# Binding a pyridoxamine 5'-phosphate oxidase family protein

The surface this binder covers is a patch of largely hydrophobic strands, bordered by loops and helices that carry charged side chains. It belongs to a pyridoxamine 5'-phosphate oxidase family protein from a Chloroflexota bacterium. The binder is a helical miniprotein of 88 residues.

Target sequence: MCRVCGRLPRHRPSAPPGHHEDSPPKRGFAMIVLTEEMRTAVNNALDDGHPVISTSVGGDGQPSLAFFGSTQVYSDDQLAVWVRNREGGFLQRIASNPHVAFLYRNPDFSQMWQFHGRARVVDDQQARDTIYDNSDKRERDRDPDRQGVAVVIDLDRVIERGQVTMER

Starting binder: HRPPPSLAALLLMALLMSDQMAKLAKEGIDPMSEDGMRRAAERVKEEYGDPVANDEAARELAREVGVDDLDEALREMKENFDYEFFLN

The predicted pose of the binder on its target:
């Protein structure tokens, strides 16, 4: 059970003027720290038969959906994928607009999560090796020569069944 | 040339395919292969053909993704959907 602060902060800016001229109070959501449940589910998604769905939007504004079997937790607040199709639309779309959403759903455990963030290609060999080696064997077997592209998603928001529970 | 399905219809199809992909994985078929995705799409079309609009599983998914007109979305999926929409 994630104890994310779901309450809005109680701010009463009727106090001295110095508090209210800037912006409305921020919501009191937790920082992004991916849970063990999320790590286990995402890292086993392909084996469990629930590959993560990615969404991306290119320069023409057209959303695109694809299944990414290599989706993995890269850190406490990052996902990663190994993108096998170097000429594919995903890489073109994120170059134009880095904002992506990754959706995981497993109804057997009532799990439905969206991970919103910004995708970027990473070129350093250590990151490439980590992301490739942590991908499911079936994904690695489709790219035995490591010709793909490592992509990291820096998370901005986590949504659980329609509710924001973590936010940068 | 027909226009591509709406985003809502594509998302609904992807989630229905995910259910079939889980079944195919248990049968030993790689759900991320082109053959696996094609089979998943075929199973969705067969299971959710006419009169699919009354299927409770499809209705539940439609509610979860915010599809307003399930019958129209499923008709678009049946008429226009190609598993190639999801190839990377």
């Amino acid at each position: 059970m994630c104890r994310v602060c779901g309450r809005l902060p109680r701010h009463r800016p009727s106090a001295p003027p110095g508090h209210h001229e800037d912006s409305p109070p921020k919501r009191g959501f937790a920082m992004i720290v991916l849970t063990e449940e999320m790590r286990t589910a995402v890292n086993n998604a392909l084996d469990d038969g629930h590959p993560v769905i990615s969404t991306s939007v290119g320069g023409d504004g057209q959303p695109s959906l694809a299944f990414f079997g290599s989706t993995q937790v890269y850190s406490d607040d990052q996902l990663a994928v190994w993108v096998r199709n170097r000429e594919g639309g995903f890489l073109q779309r994120i170059a134009s607009n880095p904002h992506v959403a990754f959706l995981y759903r497993n109804p057997d455990f009532s799990q439905m999560w969206q991970f919103h963030g910004r995708a970027r290609v990473v070129d350093d060999q250590q990151a490439r090796d980590t992301i490739y080696d942590n991908s499911d064997k079936r994904e690695r077997d489709r790219d035995p020569d490591r010709q793909g592209v490592a992509v990291v998603i820096d998370l901005d928001r986590v949504i659980e069944r329609g509710q924001v529970t973590m936010e940068r | 040339h027909r226009p591509p399905p709406s985003l809502a219809a594509l998302l609904l199809m992807a989630l229905l395919m995910s259910d079939q992909m889980a079944k195919l994985a248990k049968e030993g078929i790689d759900p991320m292969s082109e053959d696996g995705m094609r089979r998943a799409a075929e199973r969705v079309k067969e299971e959710y053909g006419d009169p699919v609009a009354n299927d409770e599983a499809a209705r539940e998914l439609a509610r979860e993704v915010g599809v307003d007109d399930l019958d129209e979305a499923l008709r678009e999926m049946k008429e226009n959907f190609d598993y190639e929409f999801f190839l990377n």

All structures and binding changes here are computed predictions, with nothing measured at the bench. Mutations are always in the binder, and each design is built from and compared with the best design so far.

## The first helix and the loop beyond it

Leu15Gln and Ala22Leu both alter helix 1. Leu15 lies against target Ile53 and Arg105, while Ala22 meets target Gly49, their backbones sharing a hydrogen bond. The predicted effect on binding: a large impairment. No reliable bound structure emerges, so the cause cannot be traced.

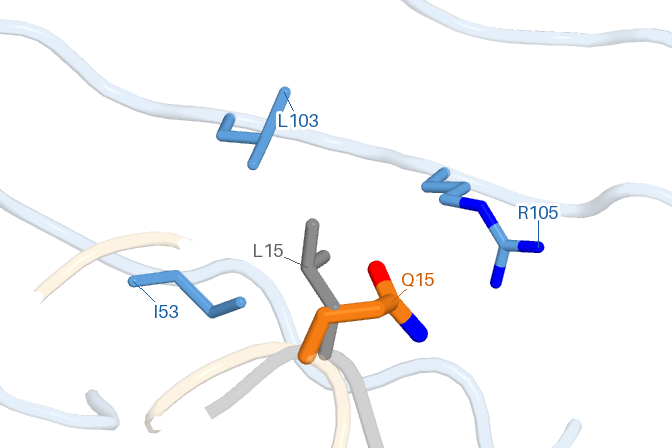
Leu15Gln beside target Ile53, Leu103 and Arg105, with the old side chain gray, the new one orange and target residues blue. The close-ups each come from a single predicted structure, whose polar contacts are dashed; the description keeps to bonds found in a majority of the models.

Ser18Pro changes a helix 1 residue that grazes target Gly49, His50 and Phe67, and Met32Gln a loop residue nestled against target Leu46, Pro51 and Phe67. When they are introduced, predicted binding declines. Gln32 keeps only target Leu46, and Pro18 meets target Pro51. Asp19 loses its salt bridge to target Arg105 and Ala22 its backbone bond, perhaps because proline distorts the helix.

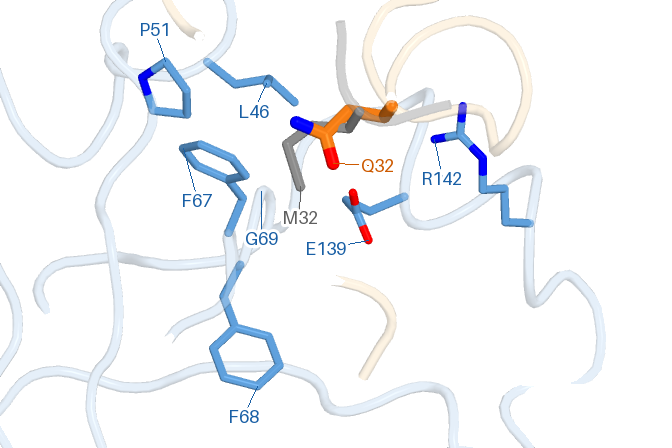
Met32Gln near target Leu46, Pro51 and Phe67.

## The C-terminus and the surface around target Phe67

Leu70Gln, in helix 4, has no lasting target contact to disturb, whereas Asn88Glu replaces the terminal residue resting on target Phe68. This variant shows a large gain in predicted affinity, and both mutations are carried forward. Glu88 adds contact with target Ala66, a hydrogen bond from its backbone to target Asn85, and a salt bridge with target Arg93. Gln70 remains unengaged, making the longer terminal side chain the likelier, though unproven, cause.

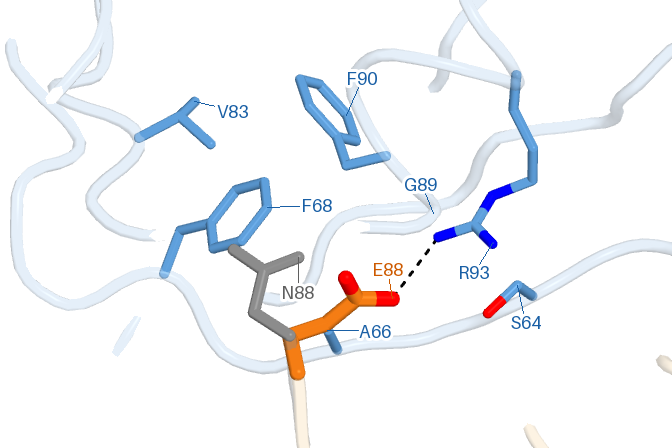
Asn88Glu near target Ala66, Phe68 and Arg93.

Ser18Pro returns at its lightly touching position with Met37Pro, which replaces a helix 2 contact with target Phe67. The pair probably impairs binding severely. The binder cannot be placed reliably. Proline lacks the amide hydrogen that helical bonding uses, so both helices may suffer.

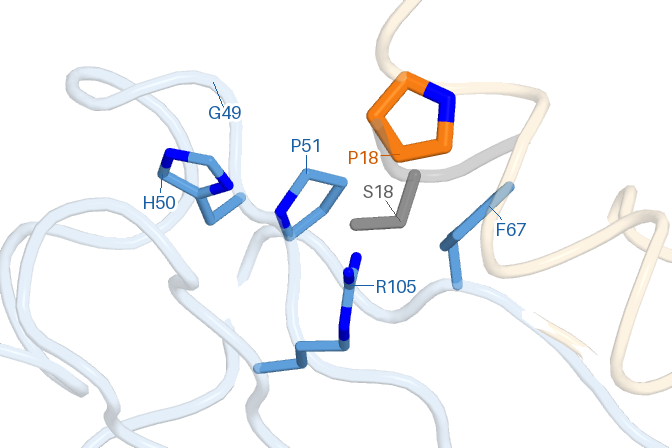
Ser18Pro near target Gly49, His50, Pro51 and Phe67.

Leu11Ala shortens a helix 1 side chain lying on target Leu65, and Glu88Gln neutralizes the partner of target Arg93. The computed outcome is no real change, and neither is kept. Ala11 only brushes target Leu65. Gln88 loses the salt bridge but hydrogen-bonds to the backbone of target Phe67, suggesting that a long polar side chain can substitute for a charged one.

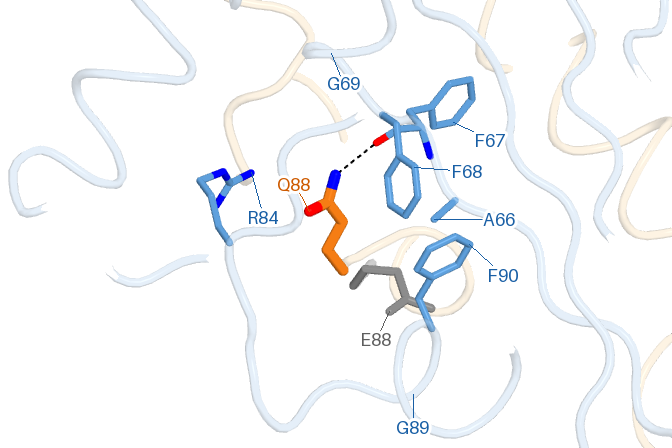
Glu88Gln near target Ala66, Phe67 and Phe68.

Met32Glu puts a charge where methionine meets target Leu46, Pro51 and Phe67, while Leu61Gln changes a helix 3 neighbor of target Arg105. This variant is predicted to bind worse. Gln61 hydrogen-bonds to that arginine, and Glu32 to the backbone of target Gly69. However, Glu32 gives up the hydrophobic contacts and approaches target Glu139, so lost burial and repulsion may outweigh the new bonds.

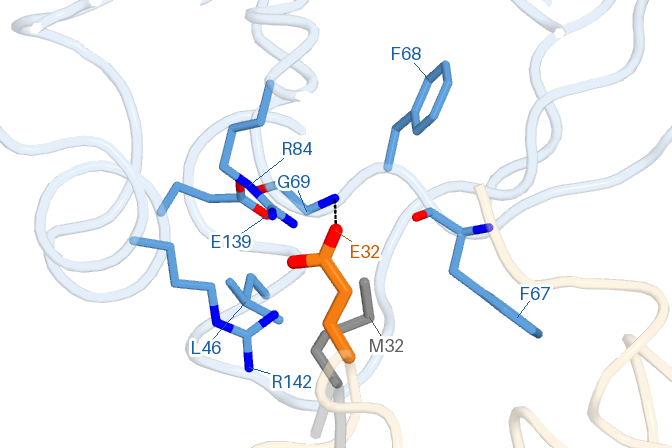
Met32Glu near target Leu46, Phe67, Gly69 and Glu139.

## The second and third helices

Ala41Gly in helix 2 and Ala57Pro in helix 3 replace residues with no persistent target contact. The verdict on binding: probable improvement, and both join the best design so far. Neither new residue engages the target. Elsewhere, Asp30 settles against target Arg138 and Leu15 leaves target Leu103, but these shifts do not clearly explain the gain.

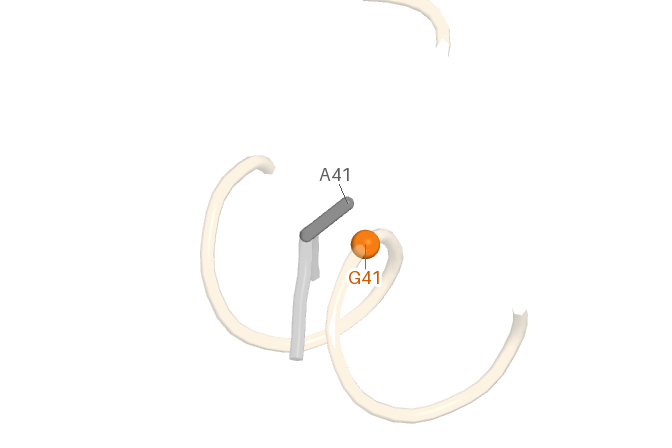
Ala41Gly, with no target residue near enough to draw.

Met37Lys alters a contact with target Phe67, and Glu64Asp shortens a helix 3 residue that pairs with target Arg105 and touches target Met112. With these in place, modelled binding declines. Lys37 hardly reaches the aromatic ring, and Asp64 switches its salt bridge to target Arg161. Either lost hydrophobic cover or the acid's shorter reach could be responsible.

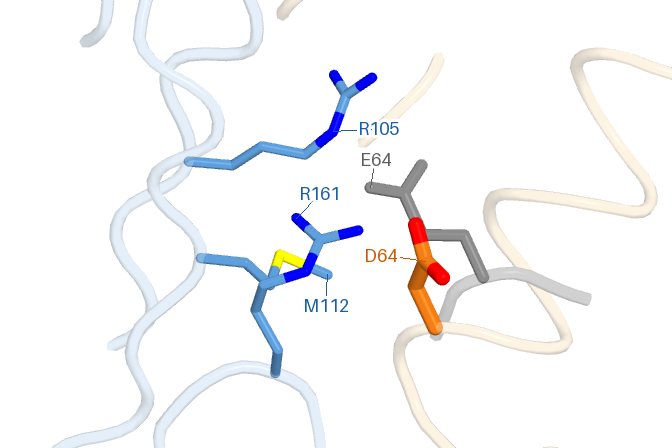
Glu64Asp near target Arg105, Met112 and Arg161.

## The target's strands

Leu11Val trims a contact with target Leu65, and Asp19Tyr replaces the helix 1 acid paired with target Arg105. The variant shows a large loss in predicted affinity. Both new side chains merely skim the target, and the salt bridge and Ala22's backbone bond disappear. Since alanine is tolerated at position 11 in an earlier design, suspicion falls mainly on Asp19Tyr.

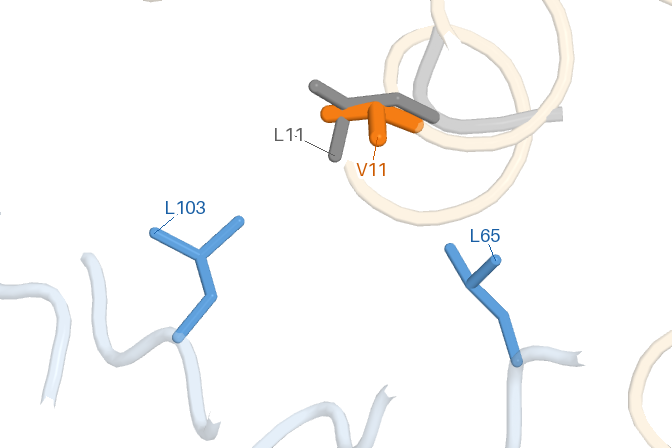
Leu11Val near target Leu65 and Leu103.

Leu7Met changes a helix 1 contact with target Pro63, and Leu61Phe enlarges the residue against target Arg105. Together they probably impair binding. Met7 additionally reaches target Thr55 and Leu65, and Phe61 stays on the arginine, but Glu64 leaves target Met112 and Glu88 loses a hydrogen bond to the backbone of target Phe90. The new shapes may shift how the binder sits.

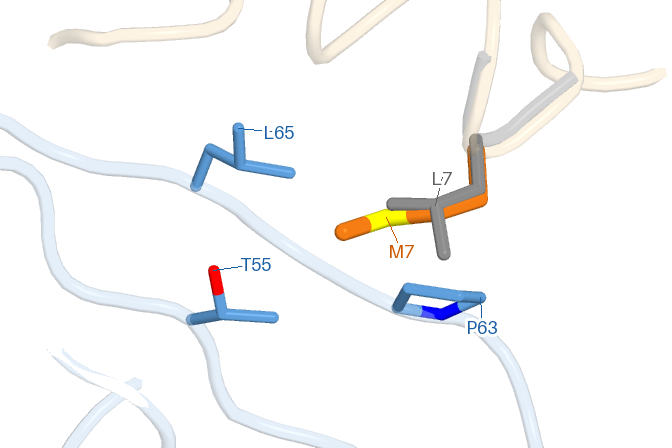
Leu7Met near target Thr55, Pro63 and Leu65.

Asp19Phe and Lys26Leu put hydrophobic side chains at helix 1 positions that form salt bridges with target Arg105 and Asp108, respectively. The expected outcome is a large loss of binding. Neither replacement holds a target contact, which suggests that this charged edge needs complementary charges.

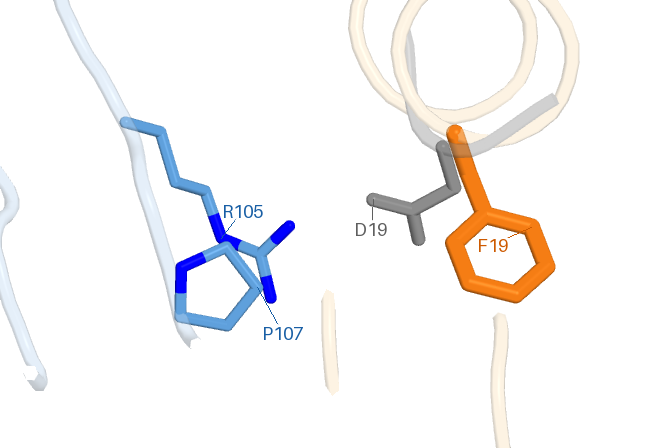
Asp19Phe near target Arg105 and Pro107.

Ala14Leu and Met21Ala redistribute bulk along helix 1, where Ala14 sits on target Ile53 and Met21 on target Phe67. This variant is predicted to bind far worse. Leu14 spreads onto target Leu65, Ala66 and Phe67, but positions 21 and 86 lose that phenylalanine, and Lys26 loses its salt bridge. Leucine may crowd a close fit while Ala21 leaves a gap.

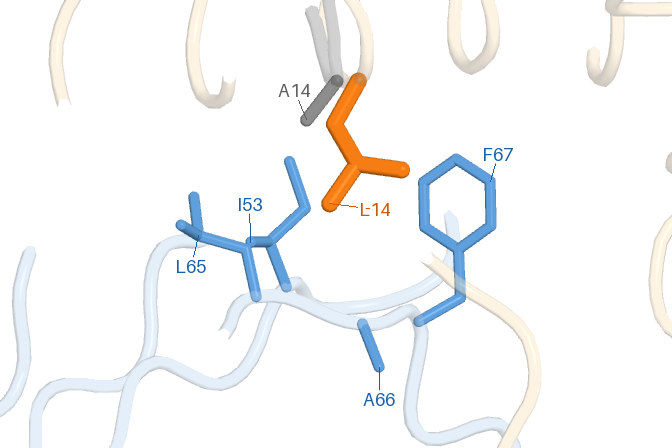
Ala14Leu near target Ile53, Leu65, Ala66 and Phe67.

Leu10Tyr enlarges a helix 1 residue that grazes target Gln62, Pro63 and Leu65, alongside Leu61Phe at the contact with target Arg105. The modelled effect on binding: severe impairment. Tyr10 rests on target Leu65, and Phe61 moves to target Met112, which binder Val65 no longer touches. Glu88 also loses hydrogen bonds, so the rings may disturb the fit well beyond their own sites.

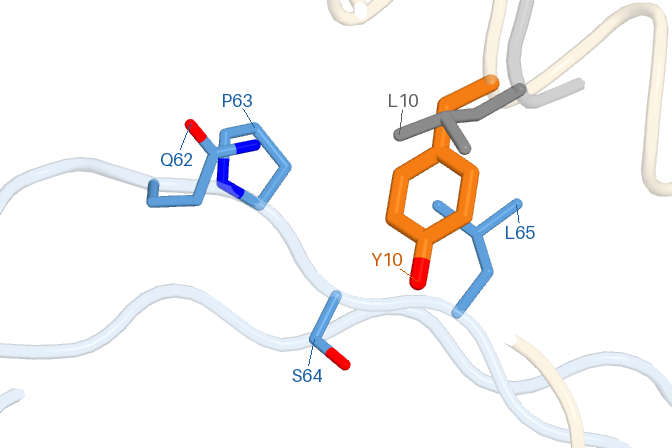
Leu10Tyr near target Gln62, Pro63, Ser64 and Leu65.

## The chain ends and the face of helix 1

Asp55Ser changes a helix 3 residue without a stable target contact. Glu88Asp shortens the side chain of a residue engaging target Ala66, Phe68, Asn85, Phe90 and Arg93. When both are introduced, predicted binding declines. Asp88 retains only glancing contacts, plausibly because it has less reach.

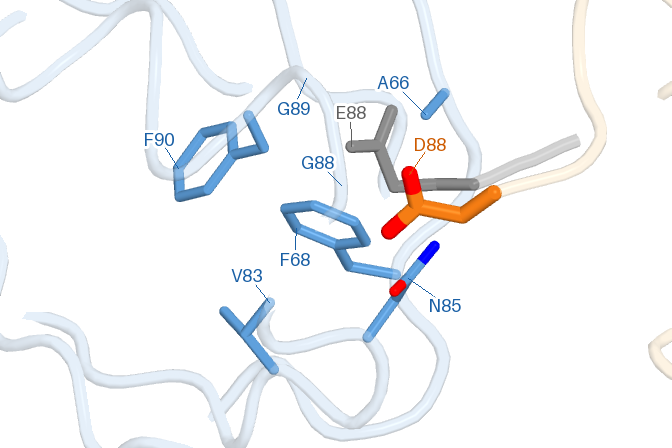
Glu88Asp near target Phe68, Asn85 and Gly89.

Ala14Phe and Asp19Phe place rings at the positions facing target Ile53 and Arg105. The variant shows a steep loss in computed affinity. Phe14 touches more of the target's strands, but Phe19 finds no partner, Met37 leaves target Phe67, and Phe86 leaves target Leu65. Crowding and the missing salt bridge may both contribute.

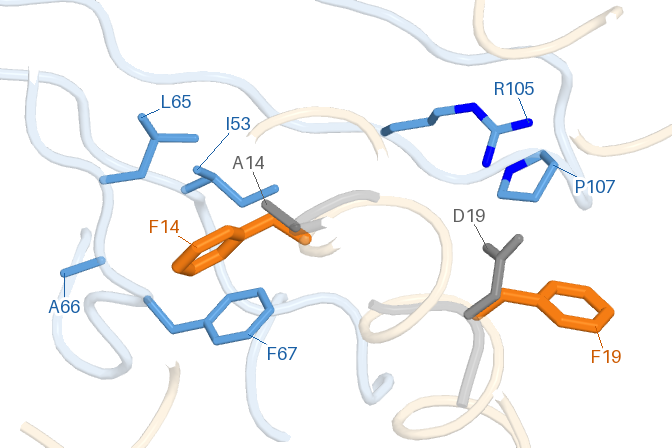
Ala14Phe and Asp19Phe near target Ile53, Leu65, Phe67 and Arg105.

Ala25Ser alters a helix 1 residue that brushes target Gly49, while Glu88Asp again shortens the partner of target Arg93. The pair probably makes little difference to binding and is not kept. Ser25 stays peripheral, and this time Asp88 holds the salt bridge and leans on target Phe90. Aspartate can apparently serve, so the earlier decline may reflect Asp55Ser or a differently placed terminus.

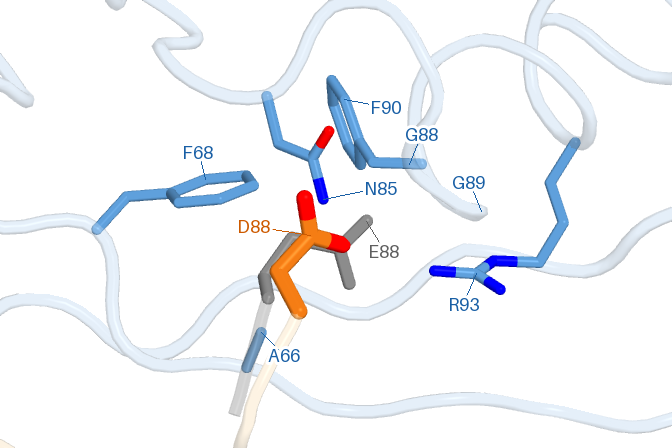
Glu88Asp near target Phe68, Phe90 and Arg93.

Ala14Trp enlarges the residue on target Ile53, and Phe86Ala removes a loop ring lying across target Leu65 and Phe67. The predicted outcome is a large loss of binding. Trp14 trades target Ile53 for Leu65, Ala66 and Phe67, which Ala86 scarcely reaches. Bulk at position 14 again looks costly, though it is never tested alone.

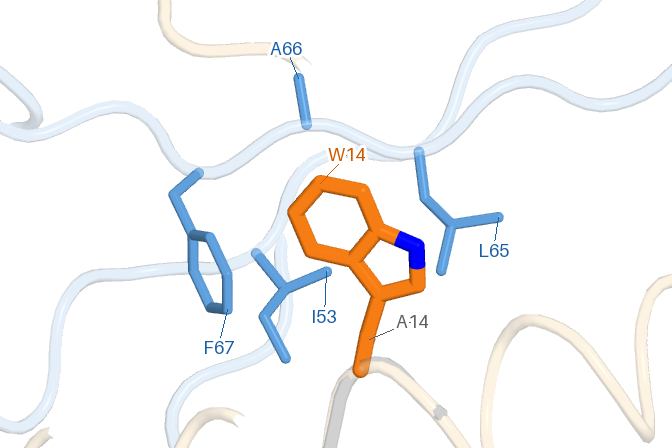
Ala14Trp near target Ile53, Leu65, Ala66 and Phe67.

Pro4Thr changes a loop residue touching target Gln62, and Leu10Trp enlarges the light contact with target Gln62, Pro63 and Leu65. This variant is expected to bind worse. Thr4 keeps its contact and Trp10 covers target Ser64 and Leu65, but Phe86 loses that leucine and Glu88 loses hydrogen bonds. Tryptophan may be competing with the binder's own C-terminus for room.

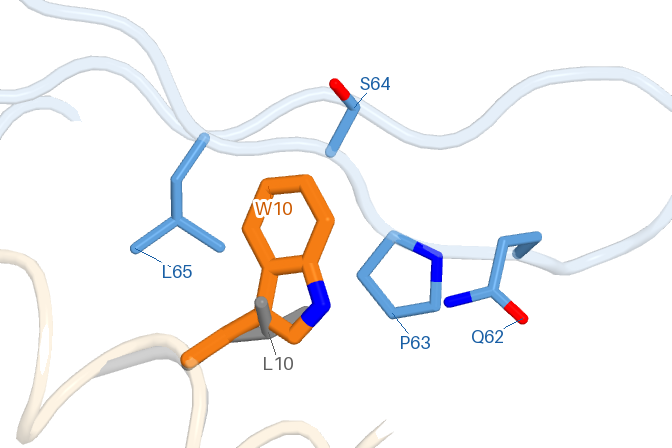
Leu10Trp near target Gln62, Pro63, Ser64 and Leu65.

## The whole interface

The best design overall carries Ala41Gly, Ala57Pro, Leu70Gln and Asn88Glu. It is predicted to bind far better than the start, with a confidently modelled interface.

Its sequence: HRPPPSLAALLLMALLMSDQMAKLAKEGIDPMSEDGMRRAGERVKEEYGDPVANDEPARELAREVGVDDQDEALREMKENFDYEFFLE

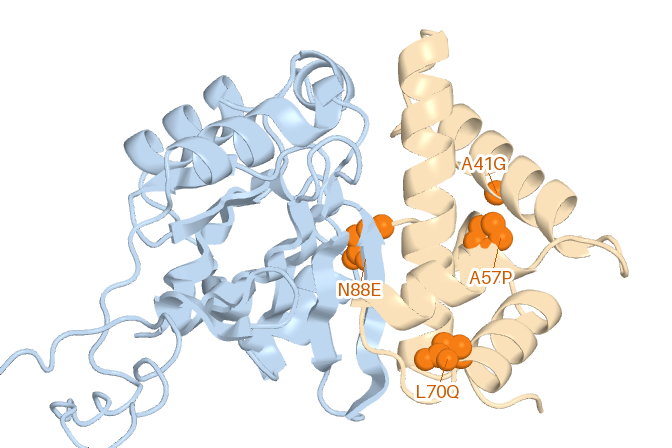
The final complex, with the target pale blue, the binder pale orange and side chains that differ from the start as orange spheres.

Because mutations come in pairs, preferences at single positions remain inferences. The predictions favor hydrophobic cover of target Phe67 by Met17, Met21, Met32, Met37 and Phe86, with a small Ala14 against target Ile53. At the charged edge, they favor Asp19 and Glu64 facing target Arg105, and Lys26 facing target Asp108. At position 88, near target Arg93, they favor a long polar side chain: glutamate, with glutamine comparable and aspartate less dependable.

They disfavor proline at binder positions 18 and 37, polar replacements for Met32 and Met37, added bulk at 14, and aromatic rings at 10, 19 and 61. On this surface, a larger side chain that touches more of the target often comes with lost contacts elsewhere and weaker predicted binding.